# Designing a minibinder for a Pseudomonas carrier domain

The binder covers a largely helical surface on a carrier domain-containing protein from Pseudomonas. Methionine, leucine, valine and phenylalanine side chains make much of this surface greasy, with serines, histidines and glutamates among and beside them. The binder, 79 residues long, lays two helices across it.

Target sequence: MTIALIGKIVTENLCPVLGLTHIDDSEDLFSLGMTSLHSVSLMMAIEEEFKFHFPHTALQSDNFESISKISQVVEDILKNKE

Starting binder: SDEIRKEIKERIELKLKYIKRVREALKDEPDKELKEKTLAATIKILLELLEMDLKKMGISPEERKAIKKEFLEKVKKNQ

The two are predicted to dock like this:
Amino acid sequence: MTIALIGKIVTENLCPVLGLTHIDDSEDLFSLGMTSLHSVSLMMAIEEEFKFHFPHTALQSDNFESISKISQVVEDILKNKE
Amino acid sequence: SDEIRKEIKERIELKLKYIKRVREALKDEPDKELKEKTLAATIKILLELLEMDLKKMGISPEERKAIKKEFLEKVKKNQ
């Protein structure tokens, strides 16, 4: 399931640097302390995991505010590639 | 401070790396309008992310504008 894999990627990349042990799917990542450095790193990690590049319509900061929002964007991208 | 400037430089460099990856992915794309839209959208989100960080660091509006201008100049040089 996409959200579980996105949650794993986000947790692995952010929890150590933010001093957290868990991130709820709906939590605002920018409010938790996610920086632009983390955001770009996540974008690259997601593209590598799912073997795509984000289309221009997906490149909006609102889409990266939470695990849930990232998961929805990725699911939409994967559905359209089929 | 020197620590803040180093941090800003690292964030700019990672963004330039991402733009380079986008340009490479678009290298063989025949649709010129799609390439332009994708690059523009990439630069826009990276500027928004940079602005958020600079505000959190307490950087003045005038200095934030200068830093964003520097980023855009580097984007042009790396074409």

All structures and outcomes here are computed rather than measured, with each effect resting on how a structure prediction model scores the interface. Every variant is made from the current lead and compared with it, beginning with the starting binder.

## I to E at position 45

What happens when glutamate replaces the binder's I45, which rests against the target's L59, Q60, S61 and F64?

Predicted affinity is lower, and the model cannot place the binder reliably. Burying a charge against leucine and phenylalanine is probably costly, as is losing the isoleucine's packing.

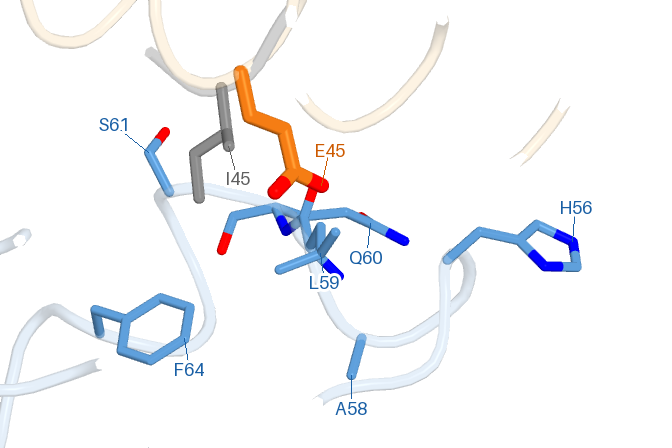
I to E at position 45, overlaid on the earlier pose near target L59, Q60, S61 and F64, with the old side chain gray, the new one orange and target residues blue. Only one of the repeated predictions is pictured each time, with dashes for its possible hydrogen bonds; some don't hold up in repeat predictions, and the text doesn't count them.

## L to G at position 46

The binder's L46 only grazes the target's V40. What does glycine do here?

The predicted effect is negative, with no dependable binding arrangement. So faint a contact hardly explains this. Glycine may instead weaken the second helix or remove packing within the binder.

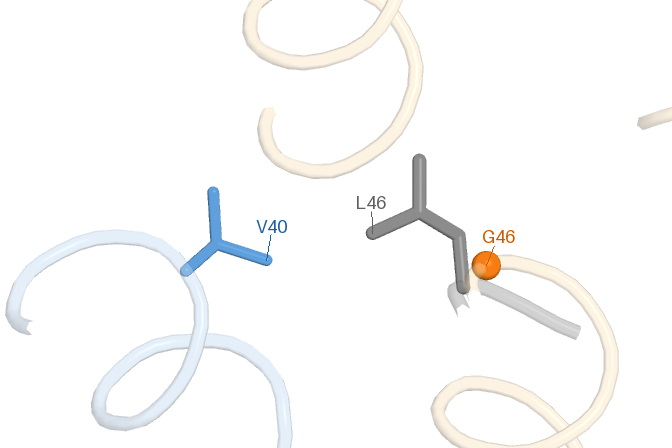
L to G at position 46, overlaid on the earlier pose beside target V40.

## Y to L at position 18

Binder Y18 lies against target V40, M43, M44 and E47, and hydrogen-bonds to E47. How does leucine compare?

It is inferior by the score, and the binder's placement becomes uncertain. Leucine is hydrophobic, but it lacks the broad ring and the hydroxyl that seem to suit this partly greasy, partly acidic patch.

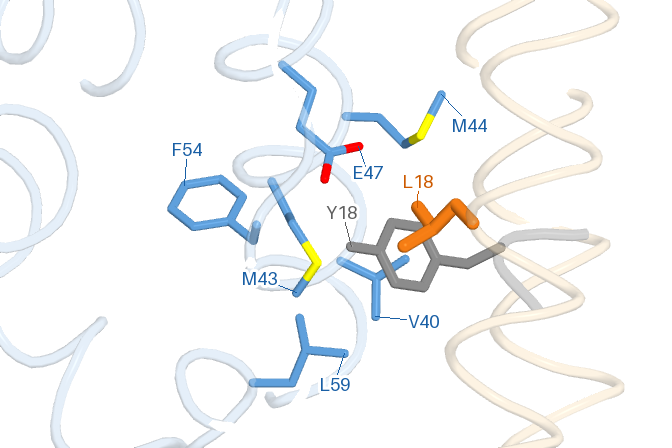
Y to L at position 18, with target V40, M43, M44 and E47.

## L to T at position 34

What follows when the binder's L34, in marginal contact with target H56, becomes threonine?

The score is essentially unchanged, so the change is not kept. T34 has no consistent target partner, while binder R21 gains a hydrogen bond to the backbone of target M44. Position 34 appears to contribute little with either residue.

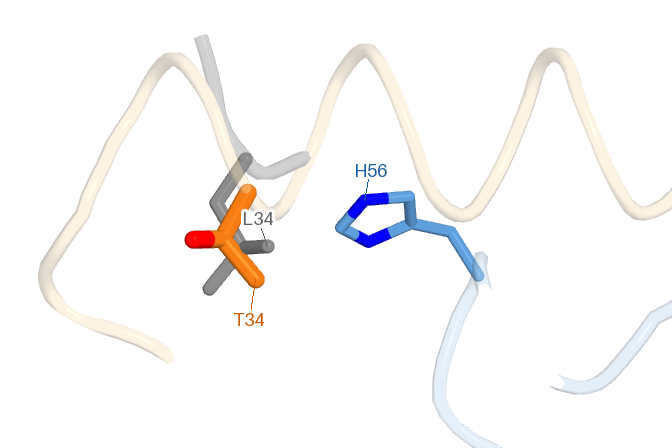
L to T at position 34, with target H56.

## Y to V at position 18

How does valine fare in place of binder Y18, against target V40, M43, M44 and E47?

This variant is predicted to bind worse, and no trustworthy pose emerges. Shorter still than leucine, valine probably leaves much of the patch uncovered, and it cannot hydrogen-bond to E47.

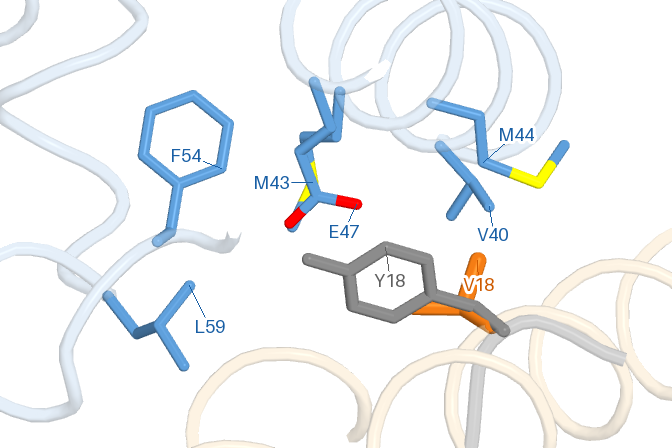
Y to V at position 18, overlaid on the earlier pose near target V40, M43, M44 and E47.

## L to A at position 49

Binder L49 nestles against target F30, S36 and S39. What is the effect of alanine?

Predicted affinity is lower, and the model is unsure where the binder sits. Alanine suits a helix well, so the likelier cause is the gap its small side chain leaves beside F30.

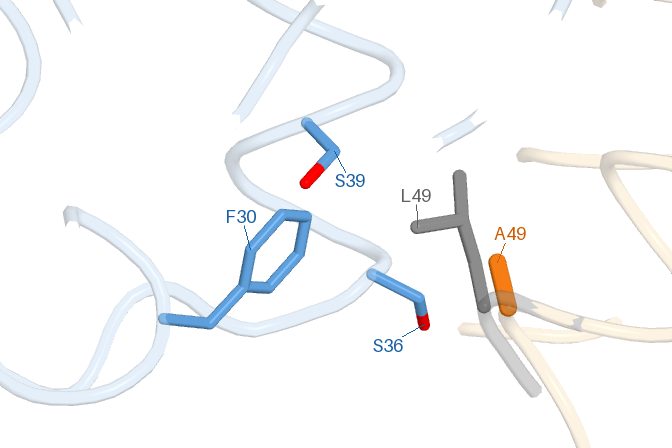
L to A at position 49, overlaid on the earlier pose near target F30, S36 and S39.

## I to A at position 45

What if binder I45, which meets target L59, Q60, S61 and F64, becomes alanine?

The variant is inferior by the score and has no well-defined pose. Since both alanine and glutamate fall short, unwanted charge cannot be the whole story. The site seems to need hydrophobic bulk.

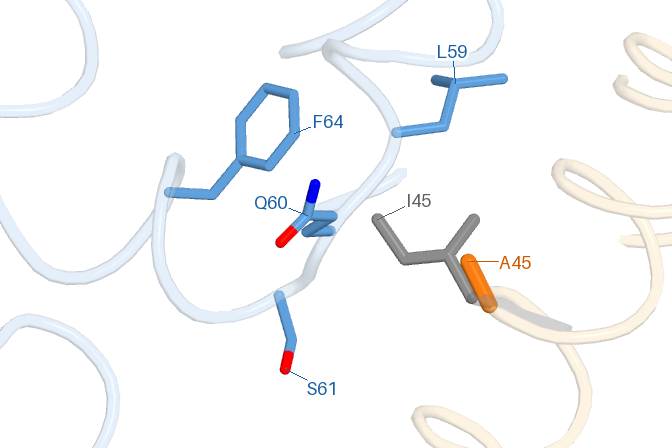
I to A at position 45, overlaid on the earlier pose near target L59, Q60, S61 and F64.

## K to I at position 37

The binder's K37 leans on target H56. What does isoleucine make of that spot?

Predicted affinity is much higher, and this variant becomes the current lead. I37 leans on the same histidine, so the gain involves no new partner. A compact, uncharged side chain may fit the ring better than flexible, charged lysine.

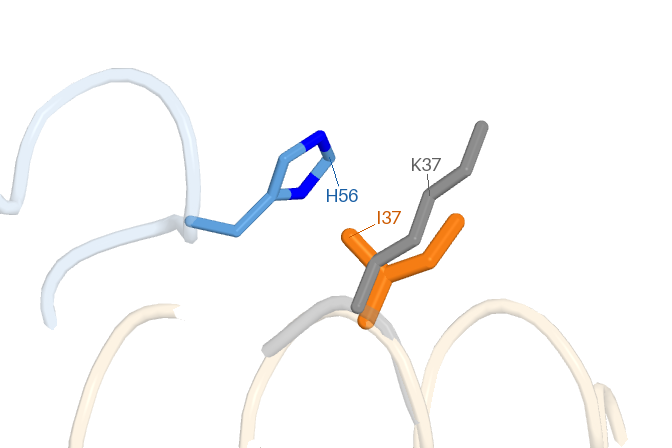
K to I at position 37, with target H56.

## V to R at position 22

Binder V22 makes no lasting contact with the target. What happens with arginine there?

The predicted effect is positive, and R22 joins I37 in the current lead. The arginine lies against target H53 and hydrogen-bonds to the backbone of F54. Its reach into this loop apparently outweighs the loss of a hydrogen bond between binder E48 and target S61.

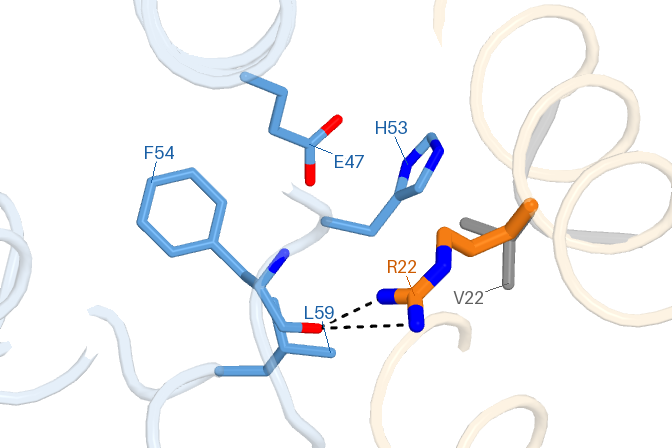
V to R at position 22, with target E47, H53, F54 and L59.

## I to Y at position 37

How does tyrosine compare with the binder's I37, which sits against target H56?

It is predicted to bind far worse, so isoleucine stays. Y37 only brushes H56, suggesting that its large ring fits poorly. Contacts appear elsewhere, including a salt bridge from binder R22 to target E47 and the restored hydrogen bond to target S61, but they do not compensate.

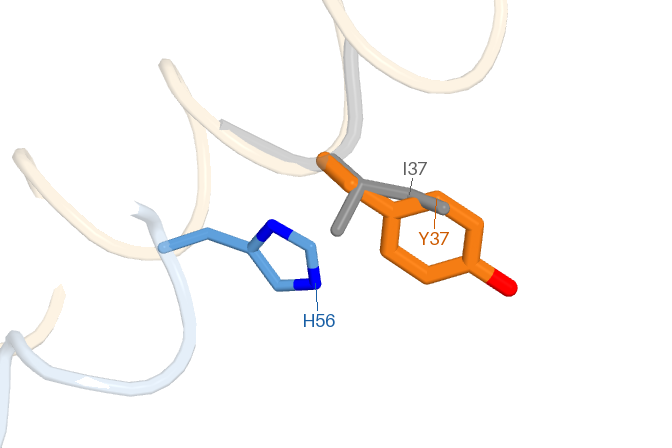
I to Y at position 37, with target H56.

## R to K at position 11

Binder R11 rests on target T35. What comes of substituting lysine?

The predicted effect is negative. K11 merely skims target T35, S36 and L37, although binder D53 picks up contact with T35. Both residues are positively charged, so arginine's advantage probably lies in its length and flat tip.

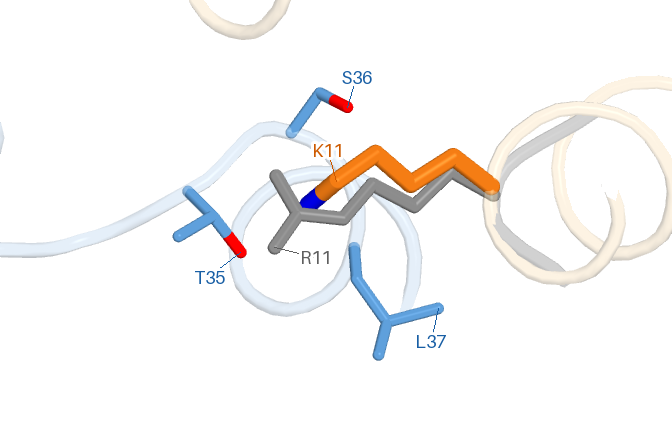
R to K at position 11, with target T35, S36 and L37.

## L to I at position 14

In the current lead, binder L14 touches target L37, V40 and M44. What does its isomer, isoleucine, do?

It is superior by the score and is carried forward. I14 keeps those partners and also reaches target S41. Elsewhere, binder R21 and D53 settle against target E47 and T35 respectively, while binder L49 loses touch with S39. Branching nearer the backbone may give a snugger fit.

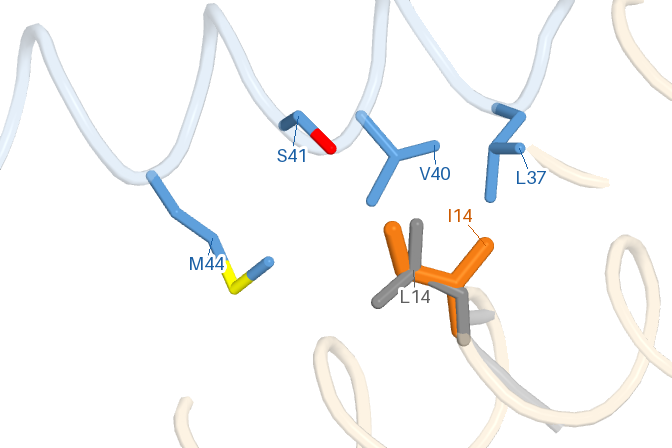
L to I at position 14, with target L37, V40, S41 and M44.

## Y to N at position 18

What does asparagine do in place of binder Y18, which covers target V40, M43 and M44 and hydrogen-bonds to E47?

Predicted affinity is much lower. The binder adopts a different pose, in which N18 has no stable target contact. With leucine and valine also inferior, neither a smaller greasy group nor a small polar one appears to replace tyrosine's combination of ring and hydroxyl.

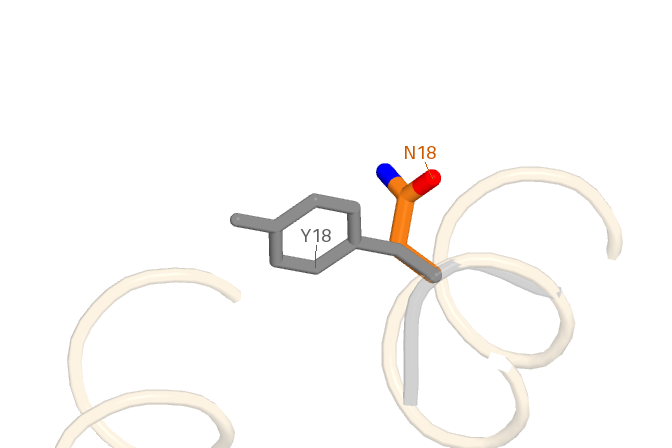
Y to N at position 18, with the earlier binder overlaid on the new pose and no target residue near enough to draw.

## A to M at position 25

The binder's A25 sits against target H53. How does methionine fare?

This variant is predicted to bind worse. M25 still touches H53, but binder R22 no longer does, and binder A41 loses target L59. Binder R21 trades its packing on target E47 for a salt bridge to E48, and R22 forms one with E47. The longer side chain may crowd R22 away from the histidine.

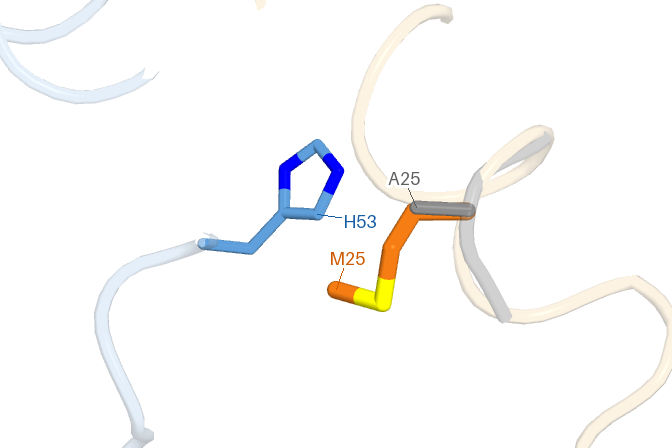
A to M at position 25, with target H53.

## T to V at position 42

Binder T42 has only a glancing contact with target L59. What happens when it becomes valine?

Predicted affinity is higher, making this the current lead. V42 packs against L59, plausibly because a methyl suits the leucine better than threonine's hydroxyl. Binder R21 gives up packing on target E47, and R21 and R22 form salt bridges to target E48 and E47 respectively. These bridges also appear with M25, so they do not guarantee a gain.

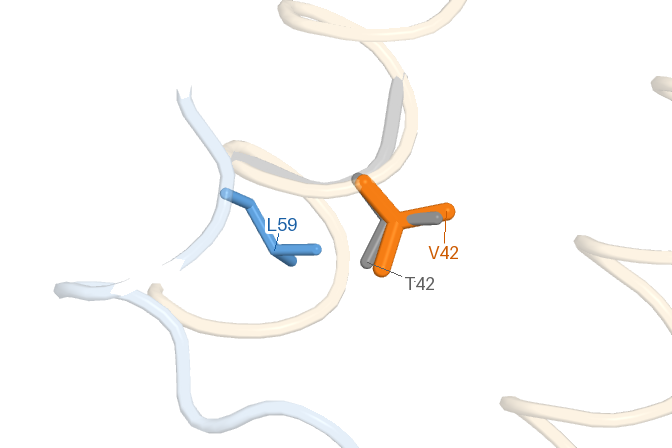
T to V at position 42, with target L59.

## R to K at position 22

Binder R22 now pairs with target E47, lies against H53 and hydrogen-bonds to the F54 backbone. How does lysine compare?

The predicted effect is strongly negative, and arginine stays. K22 keeps the salt bridge and the hydrogen bond but loses the packing on H53. Valine lacks that contact too, suggesting that arginine's broad tip against the histidine matters beyond charge alone.

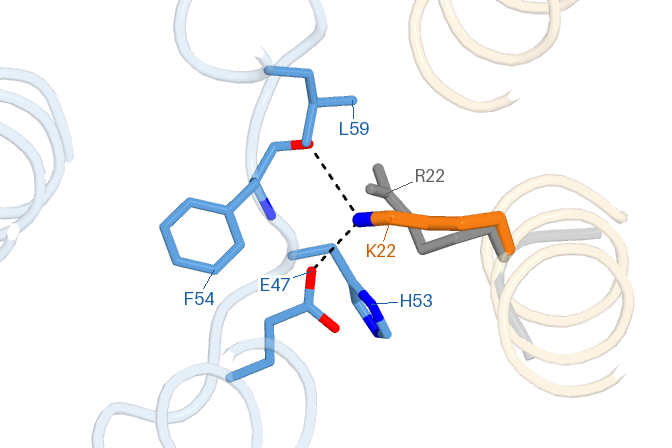
R to K at position 22, with target E47, H53, F54 and L59.

## What this target wants from a binder

The best design overall combines K to I at position 37, V to R at position 22, L to I at position 14 and T to V at position 42. It is predicted to bind far better than the starting binder, and its interface is modelled with confidence.

Final binder: SDEIRKEIKERIEIKLKYIKRRREALKDEPDKELKEITLAAVIKILLELLEMDLKKMGISPEERKAIKKEFLEKVKKNQ

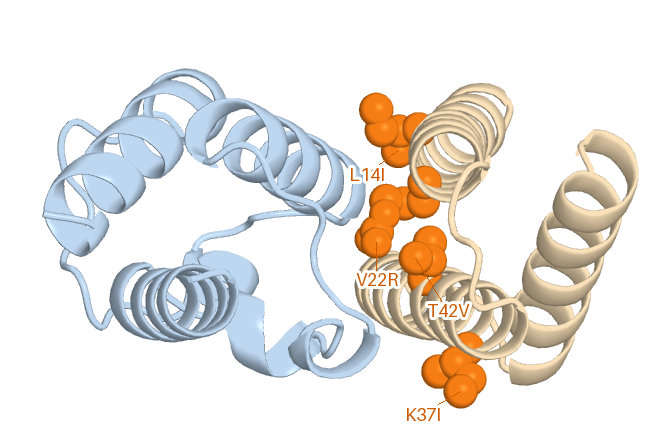
The whole final complex, with the target pale blue, the binder pale orange and side chains that differ from the start as orange spheres.

On the binder's first helix, the predictions favor tyrosine at 18, covering target V40, M43 and M44 while hydrogen-bonding to E47, and isoleucine at 14 against L37, V40 and M44. They prefer arginine to lysine at both 11, beside target T35, and 22, where it spans E47, H53 and the F54 backbone. Position 25, next to H53, does better with small alanine than with methionine.

On the second helix, they favor aliphatic side chains: isoleucine at 37 against target H56, valine at 42 against L59, isoleucine at 45 against L59 and F64, and leucine at 49 against F30. Binder K15 and D53 also hydrogen-bond to target S36, and R21 pairs with target E47 and E48, though no variant changes these residues.

The predictions argue against shrinking the side chains at 18, 45 or 49, placing glutamate at 45, putting lysine or tyrosine at 37, and introducing glycine at 46. Across this surface, close side-chain fit appears to be a better guide than added salt bridges.